User: The target is a DUF3127 domain-containing protein from the PVC group.

Target sequence: MASNTYEMTGAVKTIFEPMTFPSGFTKREFLLAMEDDYPQDVKFTCVKERASQLDRVTLGDRVNVAFRVRCREWQGKYFVDLEAFRIDKVEGDGSSIEYEGGGSVEPMDDPTPF

Starting nanobody, numbered sequentially: QVQLVETGGGLVQAGGSLRLSCAASGNISSFDMIGWYRQAPGKQRELVAAIWGIDMIDYADSVQGRFTISRDNAKNAVYLQMNSLTPEDTAVYFCNAELALPPFGGEIYEYWGQGTQVTVSS

A model of the two together, with the target as the first chain:
Amino acid sequence: MASNTYEMTGAVKTIFEPMTFPSGFTKREFLLAMEDDYPQDVKFTCVKERASQLDRVTLGDRVNVAFRVRCREWQGKYFVDLEAFRIDKVEGDGSSIEYEGGGSVEPMDDPTPF
Amino acid sequence: QVQLVETGGGLVQAGGSLRLSCAASGNISSFDMIGWYRQAPGKQRELVAAIWGIDMIDYADSVQGRFTISRDNAKNAVYLQMNSLTPEDTAVYFCNAELALPPFGGEIYEYWGQGTQVTVSS
Repeated sequence: MASNTYEMTGAVKTIFEPMTFPSGFTKREFLLAMEDDYPQDVKFTCVKERASQLDRVTLGDRVNVAFRVRCREWQGKYFVDLEAFRIDKVEGDGSSIEYEGGGSVEPMDDPTPF
Repeated sequence: QVQLVETGGGLVQAGGSLRLSCAASGNISSFDMIGWYRQAPGKQRELVAAIWGIDMIDYADSVQGRFTISRDNAKNAVYLQMNSLTPEDTAVYFCNAELALPPFGGEIYEYWGQGTQVTVSS
């Protein structure tokens, strides 16, 4: 199944405490700082065992997040969830790496000129 | 207010099948969790099957491979298809839903149906 899946790359800014429901359902939220001229924090949700991926992540790590979009309606209000199912560390953190400004050879780090 | 109403219970011979339905008065796609519990006489209520978030599904070990939970957002209903039933499946089955509203970490709301009896004869 590949429909309704999206990806975003950014730096992990905050990892919130997990929330456990009476049923045993667990979810954990985190903030990703977007790689953009106008950086924004984007909130993602990991459910169940997918949240264990956050155990390998340190604040400030650059990651690629694969997610699905869900909109919930409650009493006339709409709430959008970005439900992450894969979180992969990405090489490169904006430090000086020789190829980042040079051309077509691209490590995954990104201090490339924008 | 959300109401959950179960239907589809009844008496069935061992090896048979039943399909339970849970109709909701609220938007079923909005819950963080919706699923089925069961309680046999003298036993604790146990989770049977649940849908978490968008599409994550969980089953109790005792029903894995025999029961299938599904959600139909257009009919605003959740179903439990129960196959290969045994007398140990005899219980009252309850529809249950859970919701946590923003901000994250707020109150968790729980909703329960009245239950439907499933009896499996040997």

All structures and outcomes here are computed rather than measured.

What does the substitution S30R in CDR1 do?

Advisor: The mutant scores level with the starting design, which remains the baseline. Serine hydrogen-bonds to the backbone of target E73, whereas arginine forms a salt bridge with that residue and lies against target W74. One polar contact seems to stand in for the other.

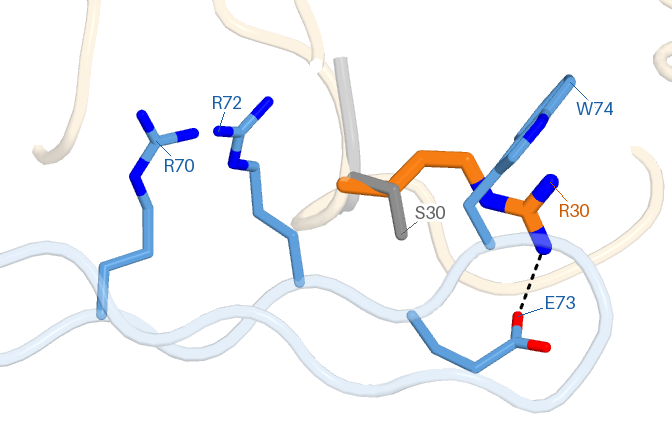
S30R near target R70, R72, E73 and W74, with the old side chain gray, the new one orange and target residues blue. Only one of the repeated predictions is pictured each time, with dashes for its possible hydrogen bonds; the description keeps to bonds found in a majority of the models.

User: What about E98R with L101V, both in CDR3?

Advisor: This mutant is less likely to bind, by the model, and is dropped. In the baseline, E98 touches target F21 and hydrogen-bonds to S23, while L101 rests on target W74 and F79. The mutant cannot be placed reliably. Reversing the charge at 98 may disrupt those hydrogen bonds, but neither substitution is tested alone.

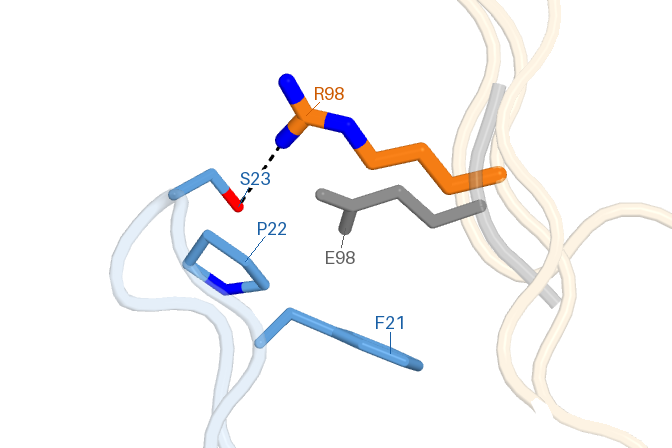
E98R with target F21, P22 and S23.

User: And S29T in CDR1?

Advisor: The modelled interface is no better or worse, so S29 stays. Both residues make a backbone hydrogen bond to target R70, which the added methyl group leaves intact.

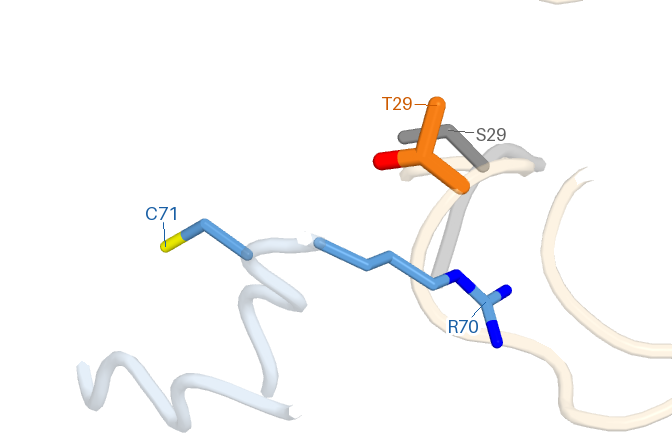
S29T beside target R70 and C71.

User: How does S30E fare alongside E98L and P102T in CDR3?

Advisor: It scores far below the baseline and is discarded. The original residues hydrogen-bond to target E73 and S23 and touch F79, respectively, but the mutant has no dependable pose. Leucine cannot reproduce the side-chain hydrogen bonding of E98, and a glutamate at 30 might repel target E73. Any of the substitutions could be responsible.

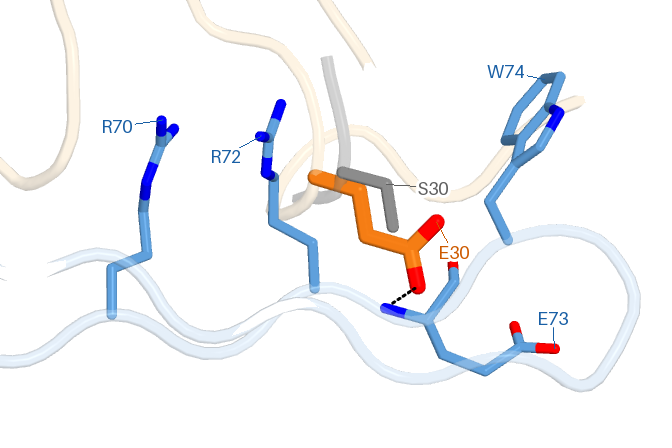
S30E among target R70, R72, E73 and W74.

User: What happens with S29R?

Advisor: It is computed to be neutral and is not kept. The backbone hydrogen bond to target R70 survives even with this long, positive side chain, suggesting that position 29 contributes mainly through its main chain.

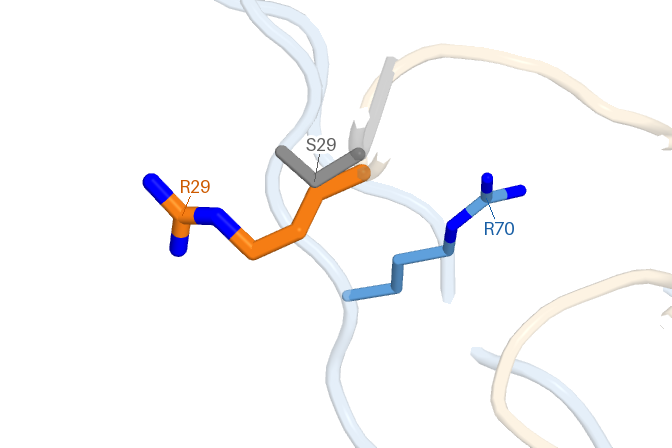
S29R next to target R70.

User: Does N27D in CDR1 change anything?

Advisor: The mutant scores about the same, so the baseline stands. Asparagine and aspartate both only graze target E73, probably too lightly for the new negative charge to matter.

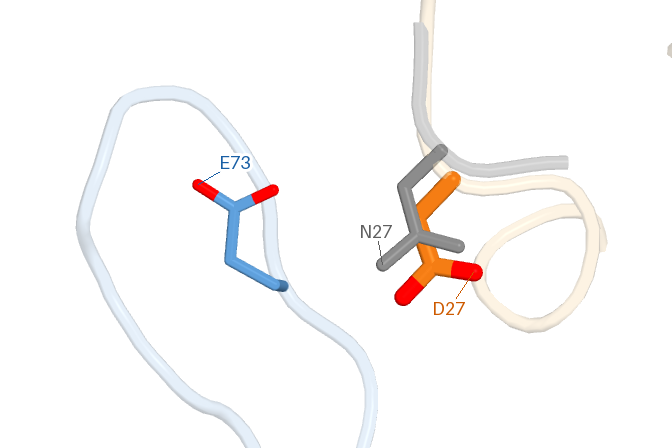
N27D and target E73.

User: And G106V in CDR3?

Advisor: By the model, binding is about as likely as before, and G106 stays. Like glycine, valine merely brushes target M19, so its hydrophobic bulk finds little to cover.

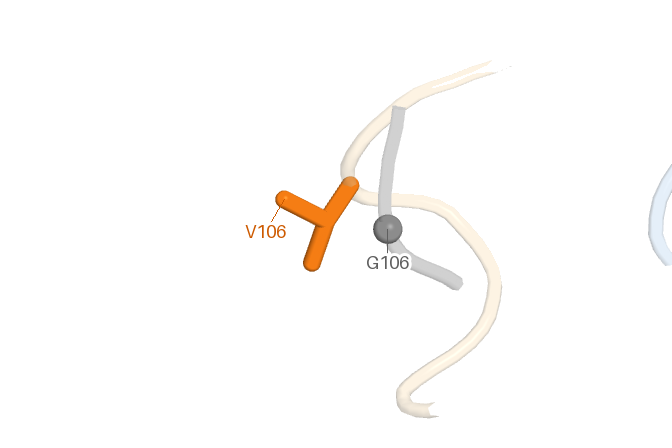
G106V, with no target residue close enough to be drawn.

User: What if D32E in CDR1 joins L101G and I108S in CDR3?

Advisor: Together they are computed to be neutral, leaving the baseline in place. Glutamate keeps the aspartate's salt bridges to target K27 and R72 and adds R70, but leaves F21 and approaches the like-charged D81. Glycine gives up the packing on target W74 and F79, while serine retains F21 but loses M19 and P22. Gains may offset losses, with binder P102 and Y109 now meeting target W74.

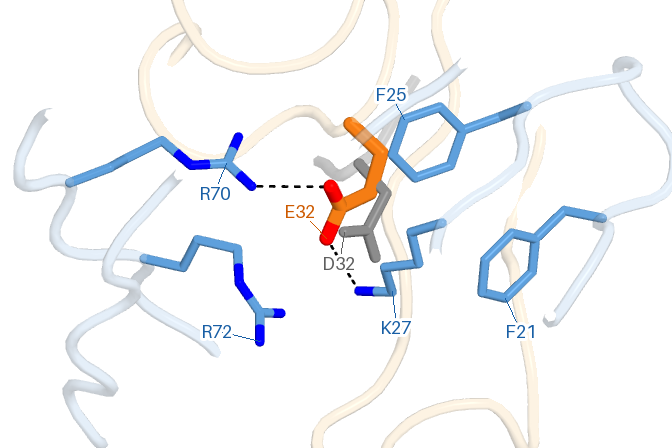
D32E with target F21, F25, K27, R70 and R72.

User: How about F31V and D32F in CDR1, plus E110W in CDR3?

Advisor: The modelled interface deteriorates sharply, and none is kept. In the baseline, F31 makes a backbone hydrogen bond to target R70, D32 pairs with target K27 and R72, and E110 touches target P22. The mutant's placement is uncertain. Phenylalanine at 32 cannot form salt bridges, a plausible cause, though the other substitutions may contribute.

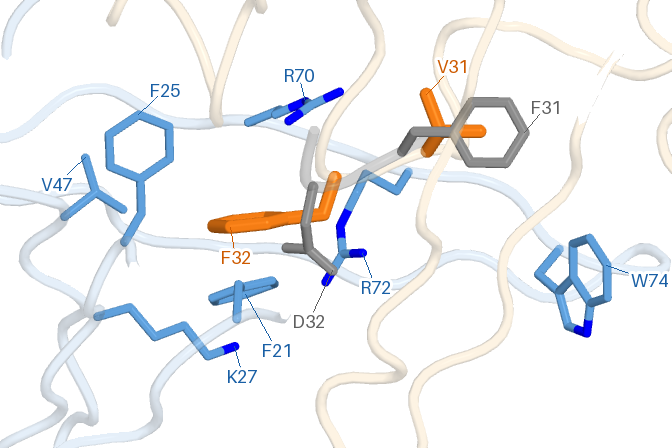
D32F and F31V near target F21, F25, K27, R70 and R72.

User: What does W52Y in CDR2 do?

Advisor: It scores far above the baseline and replaces it. Tyrosine packs against target F25 and K48 just as tryptophan does, and nearby binder I54 picks up target V69. The smaller ring may let CDR2 settle more closely, but the contacts hardly explain so large a gain.

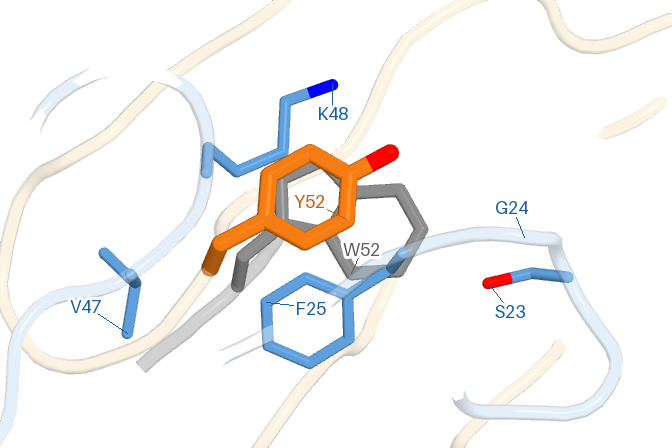
W52Y beside target S23, F25, V47 and K48.

User: On that baseline, what comes of M56L in CDR2 with L101P in CDR3?

Advisor: The pair is computed to be favorable and is carried forward. Leucine covers the same target stretch as methionine, V47 through R50, and proline keeps the contact with target W74. Elsewhere, binder S30 gains target R72, and binder F104 gains K27 and R28. Leucine is less flexible than methionine and proline restricts the backbone, so either might steady its loop, but their effects cannot be separated.

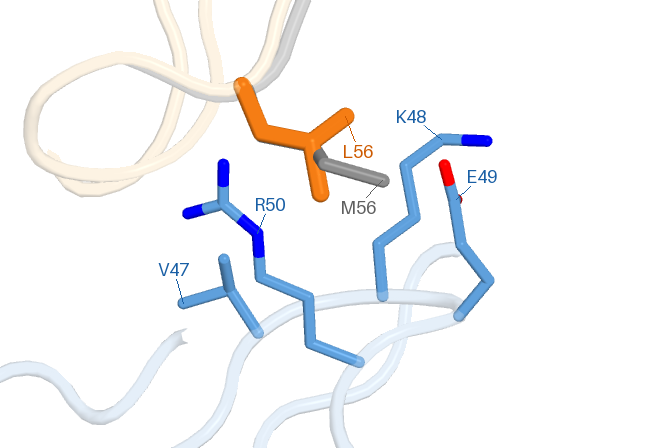
M56L along target V47, K48, E49 and R50.

User: And D32L with L56I?

Advisor: The mutant scores below the baseline, so both are dropped. Leucine at 32 still touches target F21 and F25 but forfeits the salt bridges that D32 now makes to K27, R70 and R72. Isoleucine at 56 loses target E49, and neighboring binder I54 loses V69. Leaving that positive cluster without an acid is a likely cost, although the altered branching at 56 could matter too.

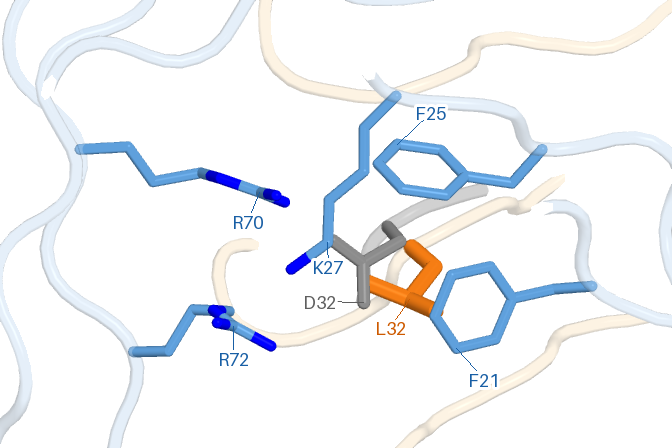
D32L facing target F21, F25, K27, R70 and R72.

User: How does L56E with E98M compare?

Advisor: Binding is less likely, by the model, and the baseline holds. Glutamate at 56 gains a salt bridge to target R50 and a hydrogen bond to the E49 backbone, but it loses V47 and sits near E49's negative charge. Methionine at 98 touches target F21 and P22 without the hydrogen bonds to S23. The new polar contacts apparently cannot make up for the combined losses.

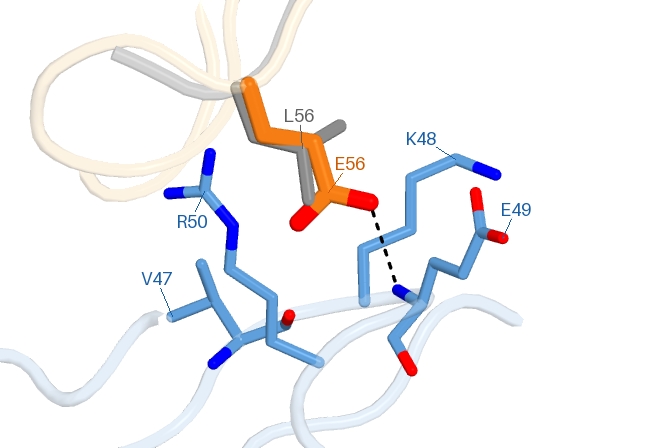
L56E against target V47, K48, E49 and R50.

User: What about S29D, with G105R and I108T in CDR3?

Advisor: The modelled interface holds steady overall, and none is adopted. Position 29 again keeps its backbone bond to target R70. G105 only skims target M19, and arginine finds no lasting partner. Threonine at 108 retains target M19 and F21 while losing P22. Binder F104 also lets go of target K27, R28 and E29, hinting that these contacts are dispensable.

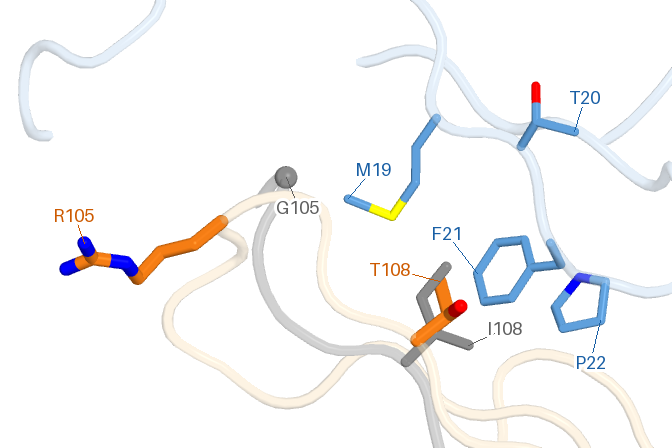
I108T and G105R near target M19, T20, F21 and P22.

User: What is the effect of A100D in CDR3?

Advisor: It scores on a par with the baseline, which is unchanged. Aspartate preserves alanine's contacts with target M19 and F21 and its backbone hydrogen bond to R72, and adds a salt bridge to K27. Meanwhile binder F104 loses target M19, K27 and R28. That exchange, or the cost of stripping water from a charge, may cancel the benefit.

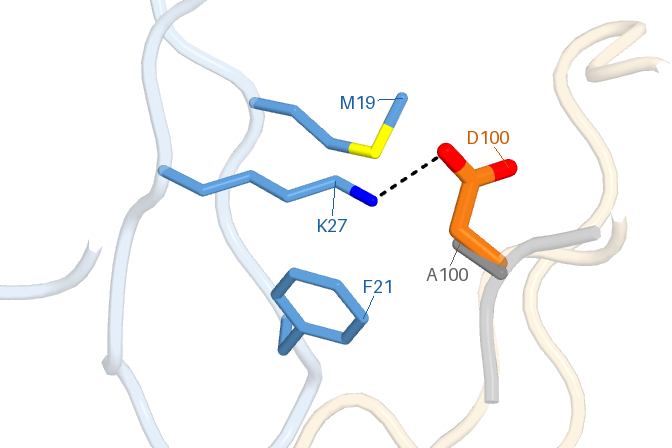
A100D with target M19, F21 and K27.

User: And P101W?

Advisor: This substitution is computed to be neutral, so proline stays. Tryptophan extends the contact from target W74 to K77 and F79. However, binder D32 loses its salt bridge to target R70, A100 its backbone bond to R72, and P102 its contact with F79. The large ring seems to redistribute contacts without a net gain.

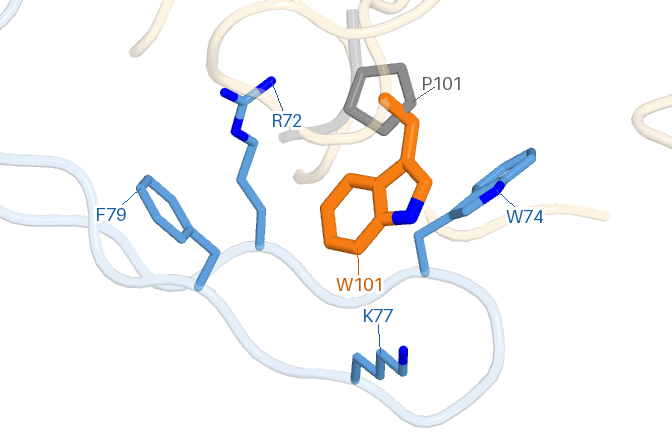
P101W among target R72, W74, K77 and F79.

User: What happens with M33A in CDR1, plus A100D and F104G in CDR3?

Advisor: The modelled interface improves, and this mutant becomes the baseline. Alanine at 33 touches target F25 as methionine does, and D100 again pairs with target K27. Glycine at 104 abandons the phenylalanine's contacts with target P18, M19 and K27 through E29. Binder Y52 gains target V47, while binder S30 and P102 make new contacts with R72. Since A100D alone is neutral, the gain presumably involves one or both smaller residues, perhaps by relieving crowding.

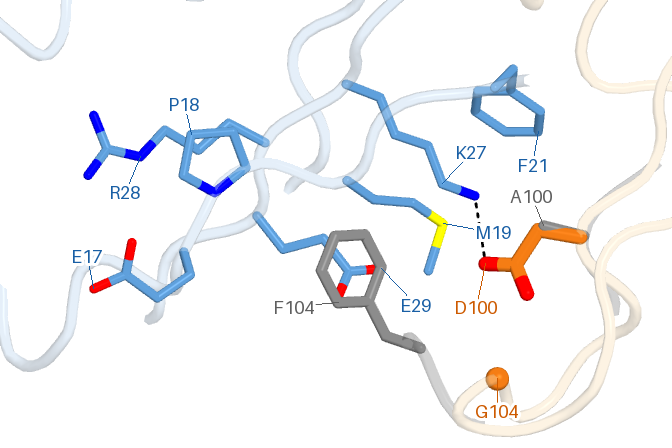
A100D and F104G near target P18, M19, F21, K27, R28 and E29.

User: Which design is best overall?

Advisor: That last mutant, which carries M33A, W52Y, M56L, A100D, L101P and F104G. It scores far above the starting design, and its interface is predicted with confidence.

Final sequence: QVQLVETGGGLVQAGGSLRLSCAASGNISSFDAIGWYRQAPGKQRELVAAIYGIDLIDYADSVQGRFTISRDNAKNAVYLQMNSLTPEDTAVYFCNAELDPPPGGGEIYEYWGQGTQVTVSS

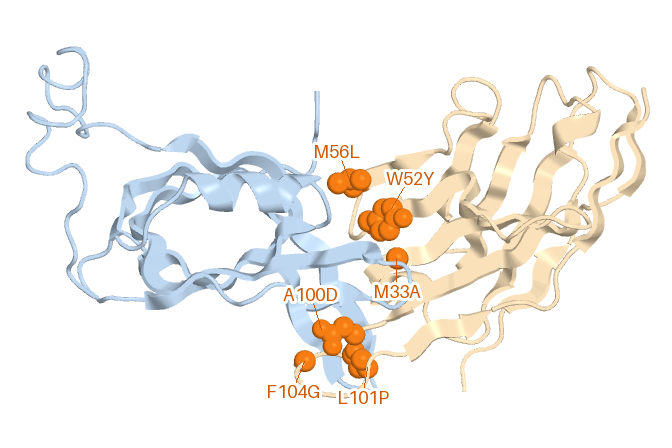
The final complex, with the target pale blue, the binder pale orange and side chains that differ from the start as orange spheres.

User: What does this target want from a binder?

Advisor: In CDR1, the predictions favor an acid at 32, facing target K27, R70 and R72, and backbone hydrogen bonds from 29 through 31 to the strand bearing R70 and R72. The side chain at 29 can vary.

In CDR2, they favor tyrosine over tryptophan at 52, against target F25, V47 and K48, which is the clearest single gain. Nonpolar I54 and L56 cover target R68 through R70 and V47 through R50, while D55 and D58 pair with the positive side chains there.

In CDR3, the best design keeps E98 hydrogen-bonded to target S23, sets D100 against K27, and lays L99 and prolines 101 through 103 over W74 and F79. Small residues at 33 and 104 are favored in combination with D100.

Avoid replacing E98 or making 32 hydrophobic: every such mutant scores lower, though each also carries other substitutions. Extra bulk at 101 or 106, or an added salt bridge at 30 or 100 alone, brings no predicted benefit.